The starting design is an antibody Fv modelled against the C-terminal domain of a Paenibacillus protein annotated as a DMP19 DNA mimic. It sits on a largely helical, acidic surface, leaning mainly on heavy-chain CDR-H2.

Target: MDKETVWQSIWQKVENDGQSSLNKYERIWLNVDGLIGDVNGGGLISFFYNHGADNYKETIEDLETIGAESAITLVNNIGSMFPDGVPPVNIEERNEIIDSWEHDELNEFFENLDEQFYAIMDDLENKLEPVIAEAIKLADE

Starting design: VH: QVQLVESGPGRVKPSQTLSLTCTVSGDSVSTSNYQWNWIRQPAGKELEWIGRIFRKGFTRYNPSLKSRVTISVDRSKNEFSLTLNSVTAADTAVYFCGRNNDFNYIEYWGQGTLVTVSS VL: AIQMTQSPSTLSASVGDRVTITCRASQDVRKLLAWYQQKPGKAPKLLIYDASSLQSGVPTRFSGSGSGTEFTLTISSLQPDDFASYYCQQVFRSGTFGRGTKVEIK

Modelled complex:
Amino acid sequence: MDKETVWQSIWQKVENDGQSSLNKYERIWLNVDGLIGDVNGGGLISFFYNHGADNYKETIEDLETIGAESAITLVNNIGSMFPDGVPPVNIEERNEIIDSWEHDELNEFFENLDEQFYAIMDDLENKLEPVIAEAIKLADE
Amino acid sequence: QVQLVESGPGRVKPSQTLSLTCTVSGDSVSTSNYQWNWIRQPAGKELEWIGRIFRKGFTRYNPSLKSRVTISVDRSKNEFSLTLNSVTAADTAVYFCGRNNDFNYIEYWGQGTLVTVSS
Amino acid sequence: AIQMTQSPSTLSASVGDRVTITCRASQDVRKLLAWYQQKPGKAPKLLIYDASSLQSGVPTRFSGSGSGTEFTLTISSLQPDDFASYYCQQVFRSGTFGRGTKVEIK
Repeated sequence: MDKETVWQSIWQKVENDGQSSLNKYERIWLNVDGLIGDVNGGGLISFFYNHGADNYKETIEDLETIGAESAITLVNNIGSMFPDGVPPVNIEERNEIIDSWEHDELNEFFENLDEQFYAIMDDLENKLEPVIAEAIKLADE
Repeated sequence: QVQLVESGPGRVKPSQTLSLTCTVSGDSVSTSNYQWNWIRQPAGKELEWIGRIFRKGFTRYNPSLKSRVTISVDRSKNEFSLTLNSVTAADTAVYFCGRNNDFNYIEYWGQGTLVTVSS
Repeated sequence: AIQMTQSPSTLSASVGDRVTITCRASQDVRKLLAWYQQKPGKAPKLLIYDASSLQSGVPTRFSGSGSGTEFTLTISSLQPDDFASYYCQQVFRSGTFGRGTKVEIK
């Protein structure tokens, strides 16, 4: 199967049965691609406002699995700002906490983190490619 | 259905400040996970992204305009605003407000408002 | 900033023609490219996102392709409603637009 067909099947599995229905490679692909998409769309803070950070713990684990230490450091710069040192799973609770922060004071800091993430983006995508290849290989089996 | 409407003066004198407001219906500017954009188009020229605001104050601006631009939100009126300082004739354009989708592509656009910078 | 070079700047065509418009980025923008249609006095309308994904409500005669630095919008059989200007936009960094392509009646 081609990459796009496998990607569509991953979303079908999630829609029908949730993320727990994914194999290791499919989950890493989903979570890491989701992080990349959020950062490209609205910066790192967008990952925390959106449903991506519902799976923050899993996303950190998946980044560890592919050896993406620079990405972990950048994501955790914001993740550690939450009261318990990790963002809540509940998106509404998470958004209320972020909305309570001093946005004017943080805007430049977050912009700087985003620029650092952009600088490591190619390396992150390179680390993701073997995972995508394995997910495609397993889908053919 | 999401609707965006630009409002503000049609004419601004050189060296003064251009101020526009986008009124939003069908979505919430301050609690939506979407981004709220200003875009402009001089007559017969390409579209130019000005900047965007996310939630209560996370902003990004076109580097070419950043020194003169402020985008802000009024939560009570469900509006977001553009302020452009020290305008010249080069700032004459149709100004659009827009909301992006999840992938940062502008899905909803206002009808646009012409702002002419002239004496 | 990422430069977007769009060609041709103007294209004359007849109803029923296959029309191809090209957009070239000065650096790799992955698939993070949109195509918009704009008619005079109107706001742009999103046609294609993610290089090849058709926006809801857009006729299937429109298609997009490409990745990296080179992208194509194709209209398979031009209709009267398709005489308009077309713009690409990269959304990889800072949202740069192409200069546009005006599709005119021949």

Numbering is sequential along each chain, and residues without a heavy-chain or light-chain label are the target's. Heavy-chain Phe54 and Phe58 rest against Ile45 and Tyr49, while light-chain Arg30 pairs with Asp122 and Glu125. All structures and outcomes here are model predictions, plausible but never measured. Each round is compared with the reference, the best design so far.

Problem: What do light-chain p.Phe92Leu and p.Arg93Phe do in CDR-L3?

Solution: They give a predicted loss. Light-chain Leu92 meets Tyr118, whereas its predecessor grazed Asn40, and light-chain Phe93 lies against Glu115 and Tyr118. Removing a positive charge near acidic residues may outweigh these contacts.

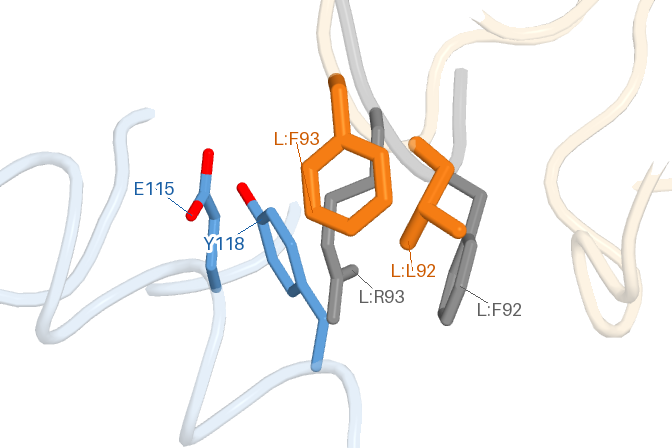
Light-chain p.Arg93Phe and p.Phe92Leu near Glu115 and Tyr118, with the old binder laid onto the new pose, old side chains gray, new ones orange and target residues blue. Here and below, any dashes link polar atoms that lie close in one sampled model; a bond that most other predictions lack is treated as absent in the text.

Problem: How do heavy-chain p.Arg55Ser and light-chain p.Val91Ala fare?

Solution: The pair is expected to reduce affinity. In CDR-H2, arginine touched Tyr49 and Asn95 and formed a salt bridge with Asp99; serine, probably too short, only brushes Tyr49. Light-chain position 91 loses its faint contact with Asn40.

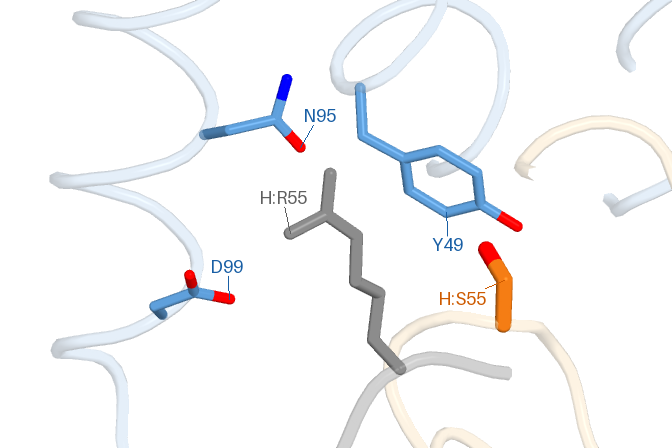
Heavy-chain p.Arg55Ser beside Tyr49, Asn95 and Asp99.

Problem: What follows from heavy-chain p.Phe58Leu?

Solution: Predicted binding is essentially unchanged, and the reference stays. Leucine loses Ile98 but keeps Ile45, Tyr49, His103 and Phe110, suggesting that this hydrophobic patch does not require an aromatic partner.

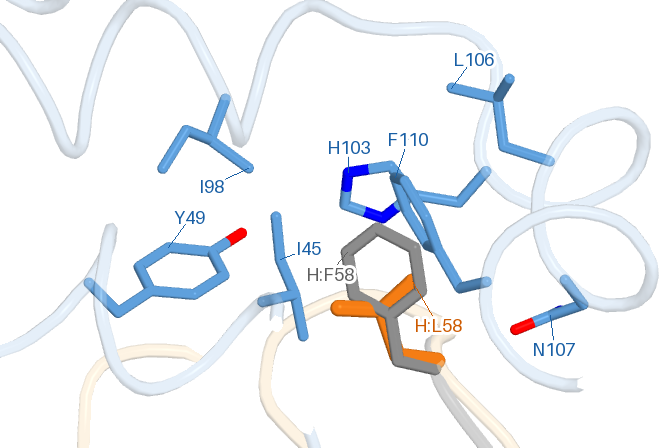
Heavy-chain p.Phe58Leu among Ile45, Tyr49, Ile98, His103 and Phe110.

Problem: What happens with heavy-chain p.Arg60His and light-chain p.Arg93Met?

Solution: A large predicted loss follows. The heavy-chain arginine, in CDR-H2, touched Glu111 and paired with Asp114; the light-chain one lay against Tyr118. Losing both charges may hurt, but the new complex is too uncertain to interpret.

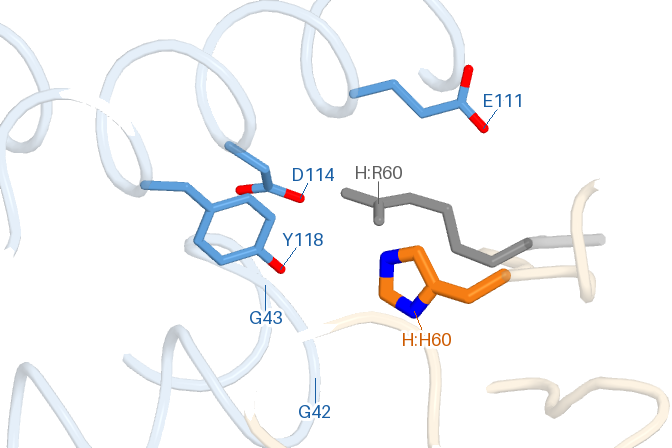
Heavy-chain p.Arg60His with Glu111, Asp114 and Tyr118.

Problem: How does heavy-chain p.Arg55Phe compare?

Solution: It is predicted to boost binding and joins the reference. The ring gives up Asn95 and Asp99 but covers Ile45, Ser46 and Tyr49, while heavy-chain Lys56 takes over the Asp99 salt bridge. Nonpolar contact plausibly compensates for the missing charge.

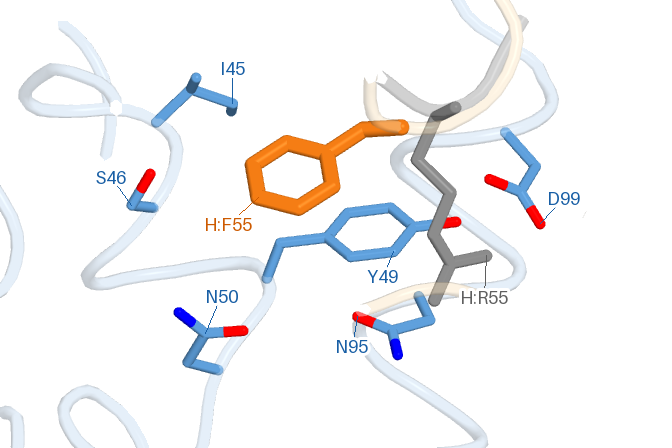
Heavy-chain p.Arg55Phe with Ile45, Ser46, Tyr49 and Asp99.

Problem: What comes of heavy-chain p.Lys56Phe with light-chain p.Ser94Lys?

Solution: Affinity is expected to fall sharply. Heavy-chain position 56, in CDR-H2, trades its Asp99 salt bridge for contact with Tyr49. Light-chain position 94, previously unengaged in CDR-L3, pairs with Glu115. The new bridge apparently cannot replace the old.

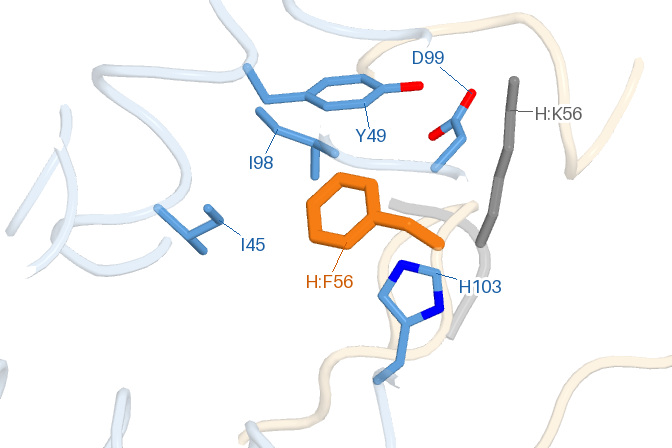
Heavy-chain p.Lys56Phe near Tyr49 and Asp99.

Problem: And heavy-chain p.Lys56Phe with light-chain p.Arg93Gln?

Solution: These are predicted to diminish binding greatly. They remove the lysine that paired with Asp99 and the arginine that touched Tyr118 and hydrogen-bonded to its backbone. The model cannot place the variant reliably, so its contacts explain nothing.

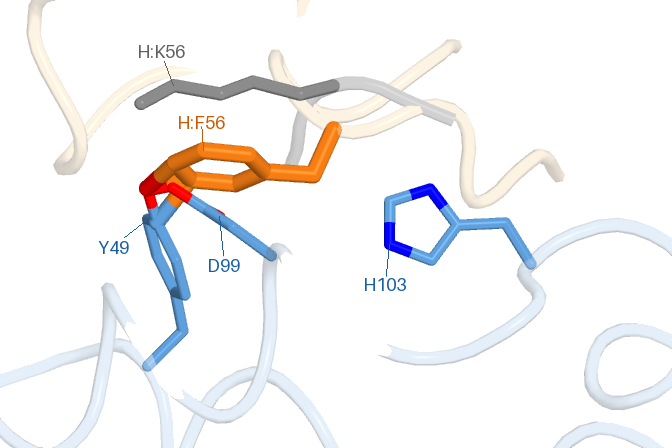
Heavy-chain p.Lys56Phe with Tyr49, Asp99 and His103.

Problem: What about light-chain p.Val91Gly and p.Arg93Gln?

Solution: The predicted loss is large. Glycine, like valine, only skims Asn40. Glutamine still touches Tyr118 but loses the backbone hydrogen bond, and light-chain Asp28 now lies near the like-charged Asp122. Repulsion and a more flexible loop could both contribute.

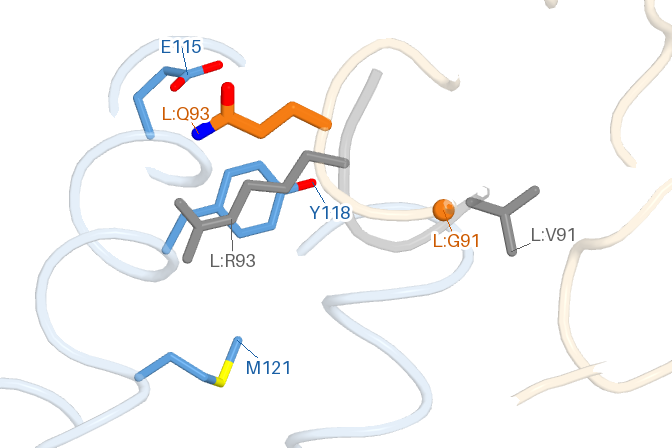
Light-chain p.Arg93Gln and p.Val91Gly near Glu115, Tyr118 and Met121.

Problem: What do heavy-chain p.Ser32Trp and p.Asn104Tyr bring?

Solution: Together they are expected to enhance affinity, and both enter the reference. In CDR-H1, serine touched Tyr49; tryptophan also reaches Ile91 and Asn95. In CDR-H3, asparagine touched only Gly41; tyrosine extends over Gly42 too and hydrogen-bonds to Asp38, Ser46 and Asn50. Glycines leave room for a ring, which may explain the fit. Light-chain Arg93 also gains hydrogen bonds to Asn40.

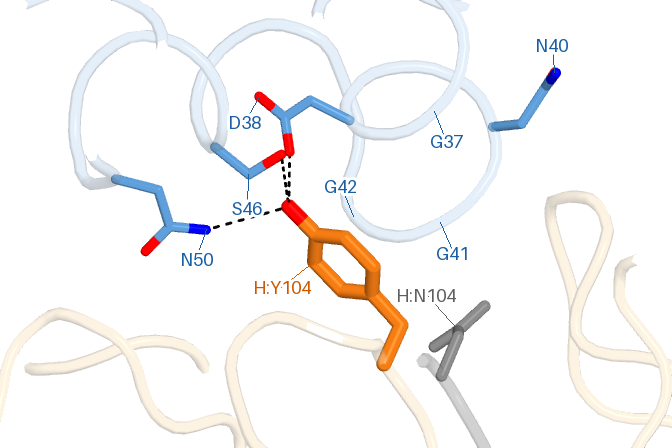
Heavy-chain p.Asn104Tyr with Asp38, Gly41, Gly42, Ser46 and Asn50.

Problem: How do heavy-chain p.Phe55Arg and p.Thr59His perform?

Solution: The result is a predicted gain, and both are carried forward. Phenylalanine had been touching Tyr49 and Asp99; arginine keeps Tyr49 and restores the Asn95 contact and Asp99 salt bridge. Histidine, in CDR-H2, keeps threonine's backbone hydrogen bond to Asn107 and adds another bond and close contact there. Since phenylalanine was favored earlier, either histidine drives the gain or the preference at heavy-chain position 55 depends on its surroundings.

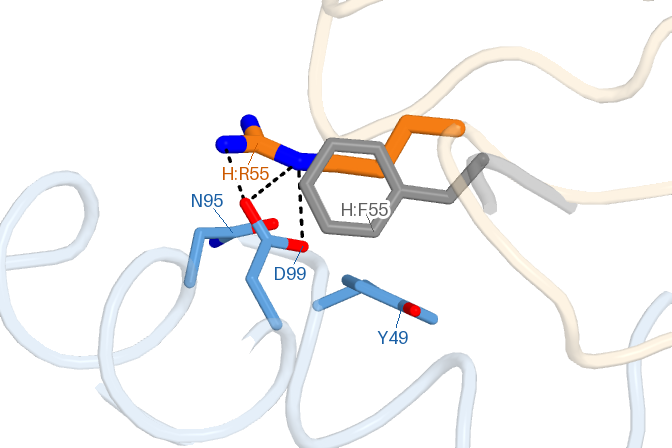
Heavy-chain p.Phe55Arg beside Tyr49, Asn95 and Asp99.

Problem: Where do heavy-chain p.His59Thr and light-chain p.Arg93Gln lead?

Solution: They are expected to reduce affinity substantially. Threonine keeps the hydrogen bonds to Asn107 but fits against it less closely. Glutamine retains Tyr118 and loses Asn40 entirely, possibly the greater cost.

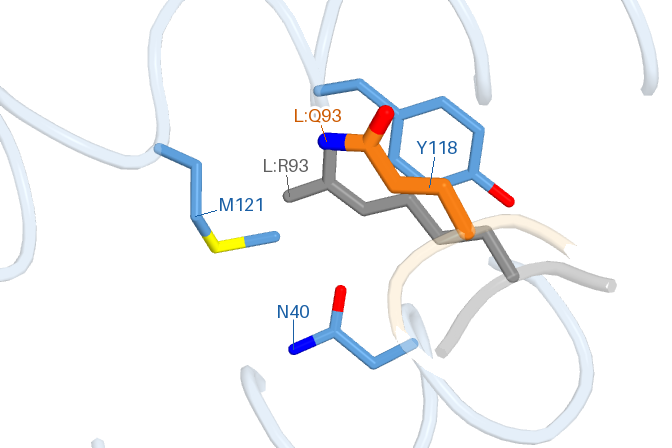
Light-chain p.Arg93Gln with Asn40, Tyr118 and Met121.

Problem: What do heavy-chain p.Lys56Phe and light-chain p.Ser94Lys do on this reference?

Solution: Binding is predicted to diminish. Phenylalanine adds Tyr49, Asn95 and Ile98 but loses lysine's hydrogen bond to the Asp99 backbone. Light-chain Lys94 pairs with Glu111 and Glu115, where serine held nothing. Heavy-chain Arg55 and Phe58 both lose Tyr49, so the new ring may displace useful neighbors.

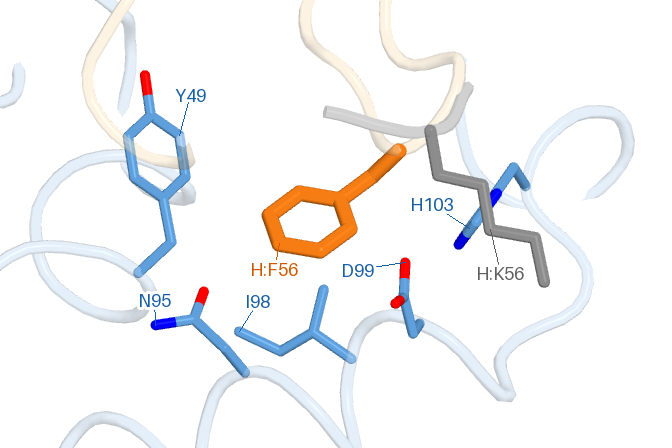
Heavy-chain p.Lys56Phe among Tyr49, Asn95, Ile98, Asp99 and His103.

Problem: What is the effect of heavy-chain p.Trp32Ser and p.Tyr104Asn?

Solution: Reverting both brings a predicted loss. Serine lets go of Ile91 and Asn95, and asparagine keeps only Gly41, dropping the hydrogen bonds to Asp38 and Ser46. This supports the aromatic pair without separating their contributions.

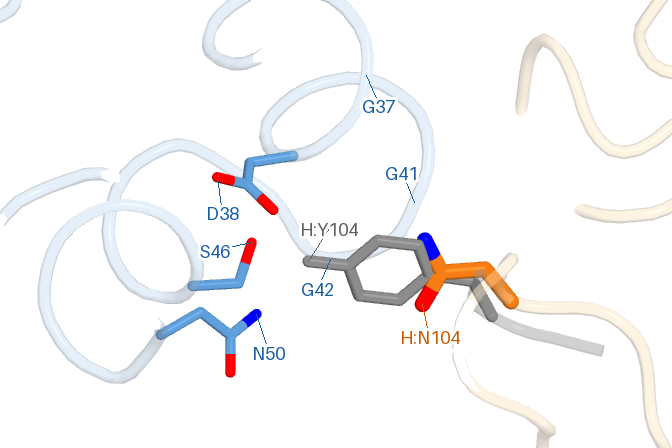
Heavy-chain p.Tyr104Asn with Asp38, Gly41, Gly42 and Ser46.

Problem: How do heavy-chain p.Lys56Phe and light-chain p.Arg93Gln fare here?

Solution: Affinity is expected to drop. Phenylalanine stays against Asp99 and His103, with a backbone hydrogen bond to His103 replacing lysine's bond to Asp99. Glutamine keeps Tyr118 but holds Asn40 only through the backbone. Neutral replacements again seem ill-suited to this acidic surface.

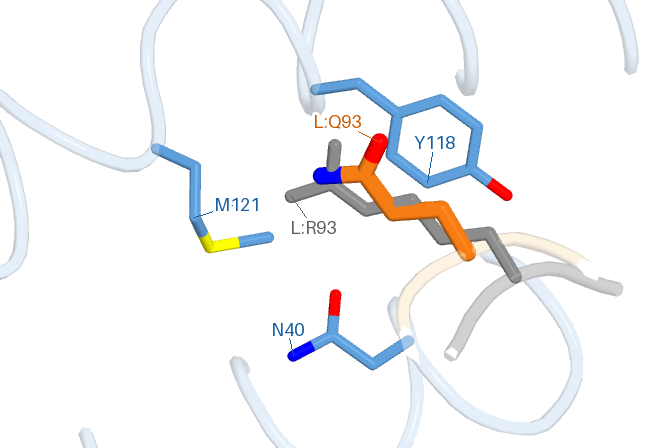
Light-chain p.Arg93Gln near Asn40, Tyr118 and Met121.

The best design comes from round ten and carries heavy-chain p.Ser32Trp, p.Thr59His and p.Asn104Tyr. It shows a large predicted gain over the start, with a confidently modelled interface.

Final design: VH: QVQLVESGPGRVKPSQTLSLTCTVSGDSVSTWNYQWNWIRQPAGKELEWIGRIFRKGFHRYNPSLKSRVTISVDRSKNEFSLTLNSVTAADTAVYFCGRNNDFYYIEYWGQGTLVTVSS VL: AIQMTQSPSTLSASVGDRVTITCRASQDVRKLLAWYQQKPGKAPKLLIYDASSLQSGVPTRFSGSGSGTEFTLTISSLQPDDFASYYCQQVFRSGTFGRGTKVEIK

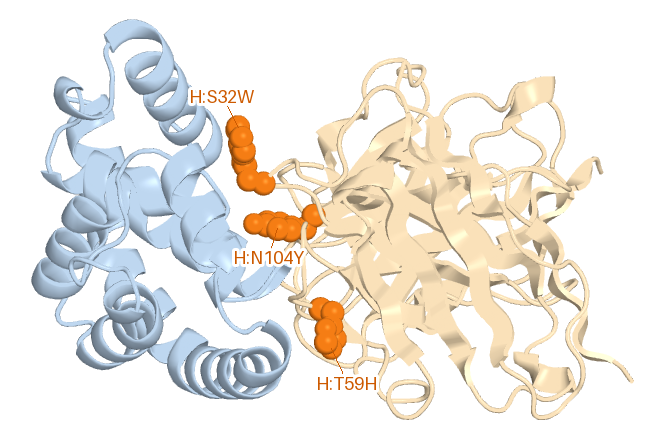
The whole final complex, with the target pale blue, the binder pale orange and side chains that differ from the start as orange spheres.

The predictions favor a hydrophobic center with positive charges around it. Heavy-chain Phe54 and Phe58 cover Ile45 and Tyr49, with leucine tolerated at position 58. Heavy-chain Trp32 and Tyr104 are favored as a pair, one reaching Ile91 and Asn95, the other lying over Gly41 and Gly42 with hydrogen bonds to Asp38 and Ser46. Heavy-chain position 55 appears to need a large side chain, arginine or phenylalanine depending on context, and heavy-chain His59 suits Asn107.

The models also favor keeping heavy-chain Lys56 by Asp99, heavy-chain Arg60 by Asp114, and light-chain Arg93 against Asn40 and Tyr118. Avoid neutral replacements there: every variant carrying one gave a predicted loss, although each included a second change. Adding a salt bridge elsewhere, as light-chain Lys94 did, was not enough to offset the loss of heavy-chain Lys56.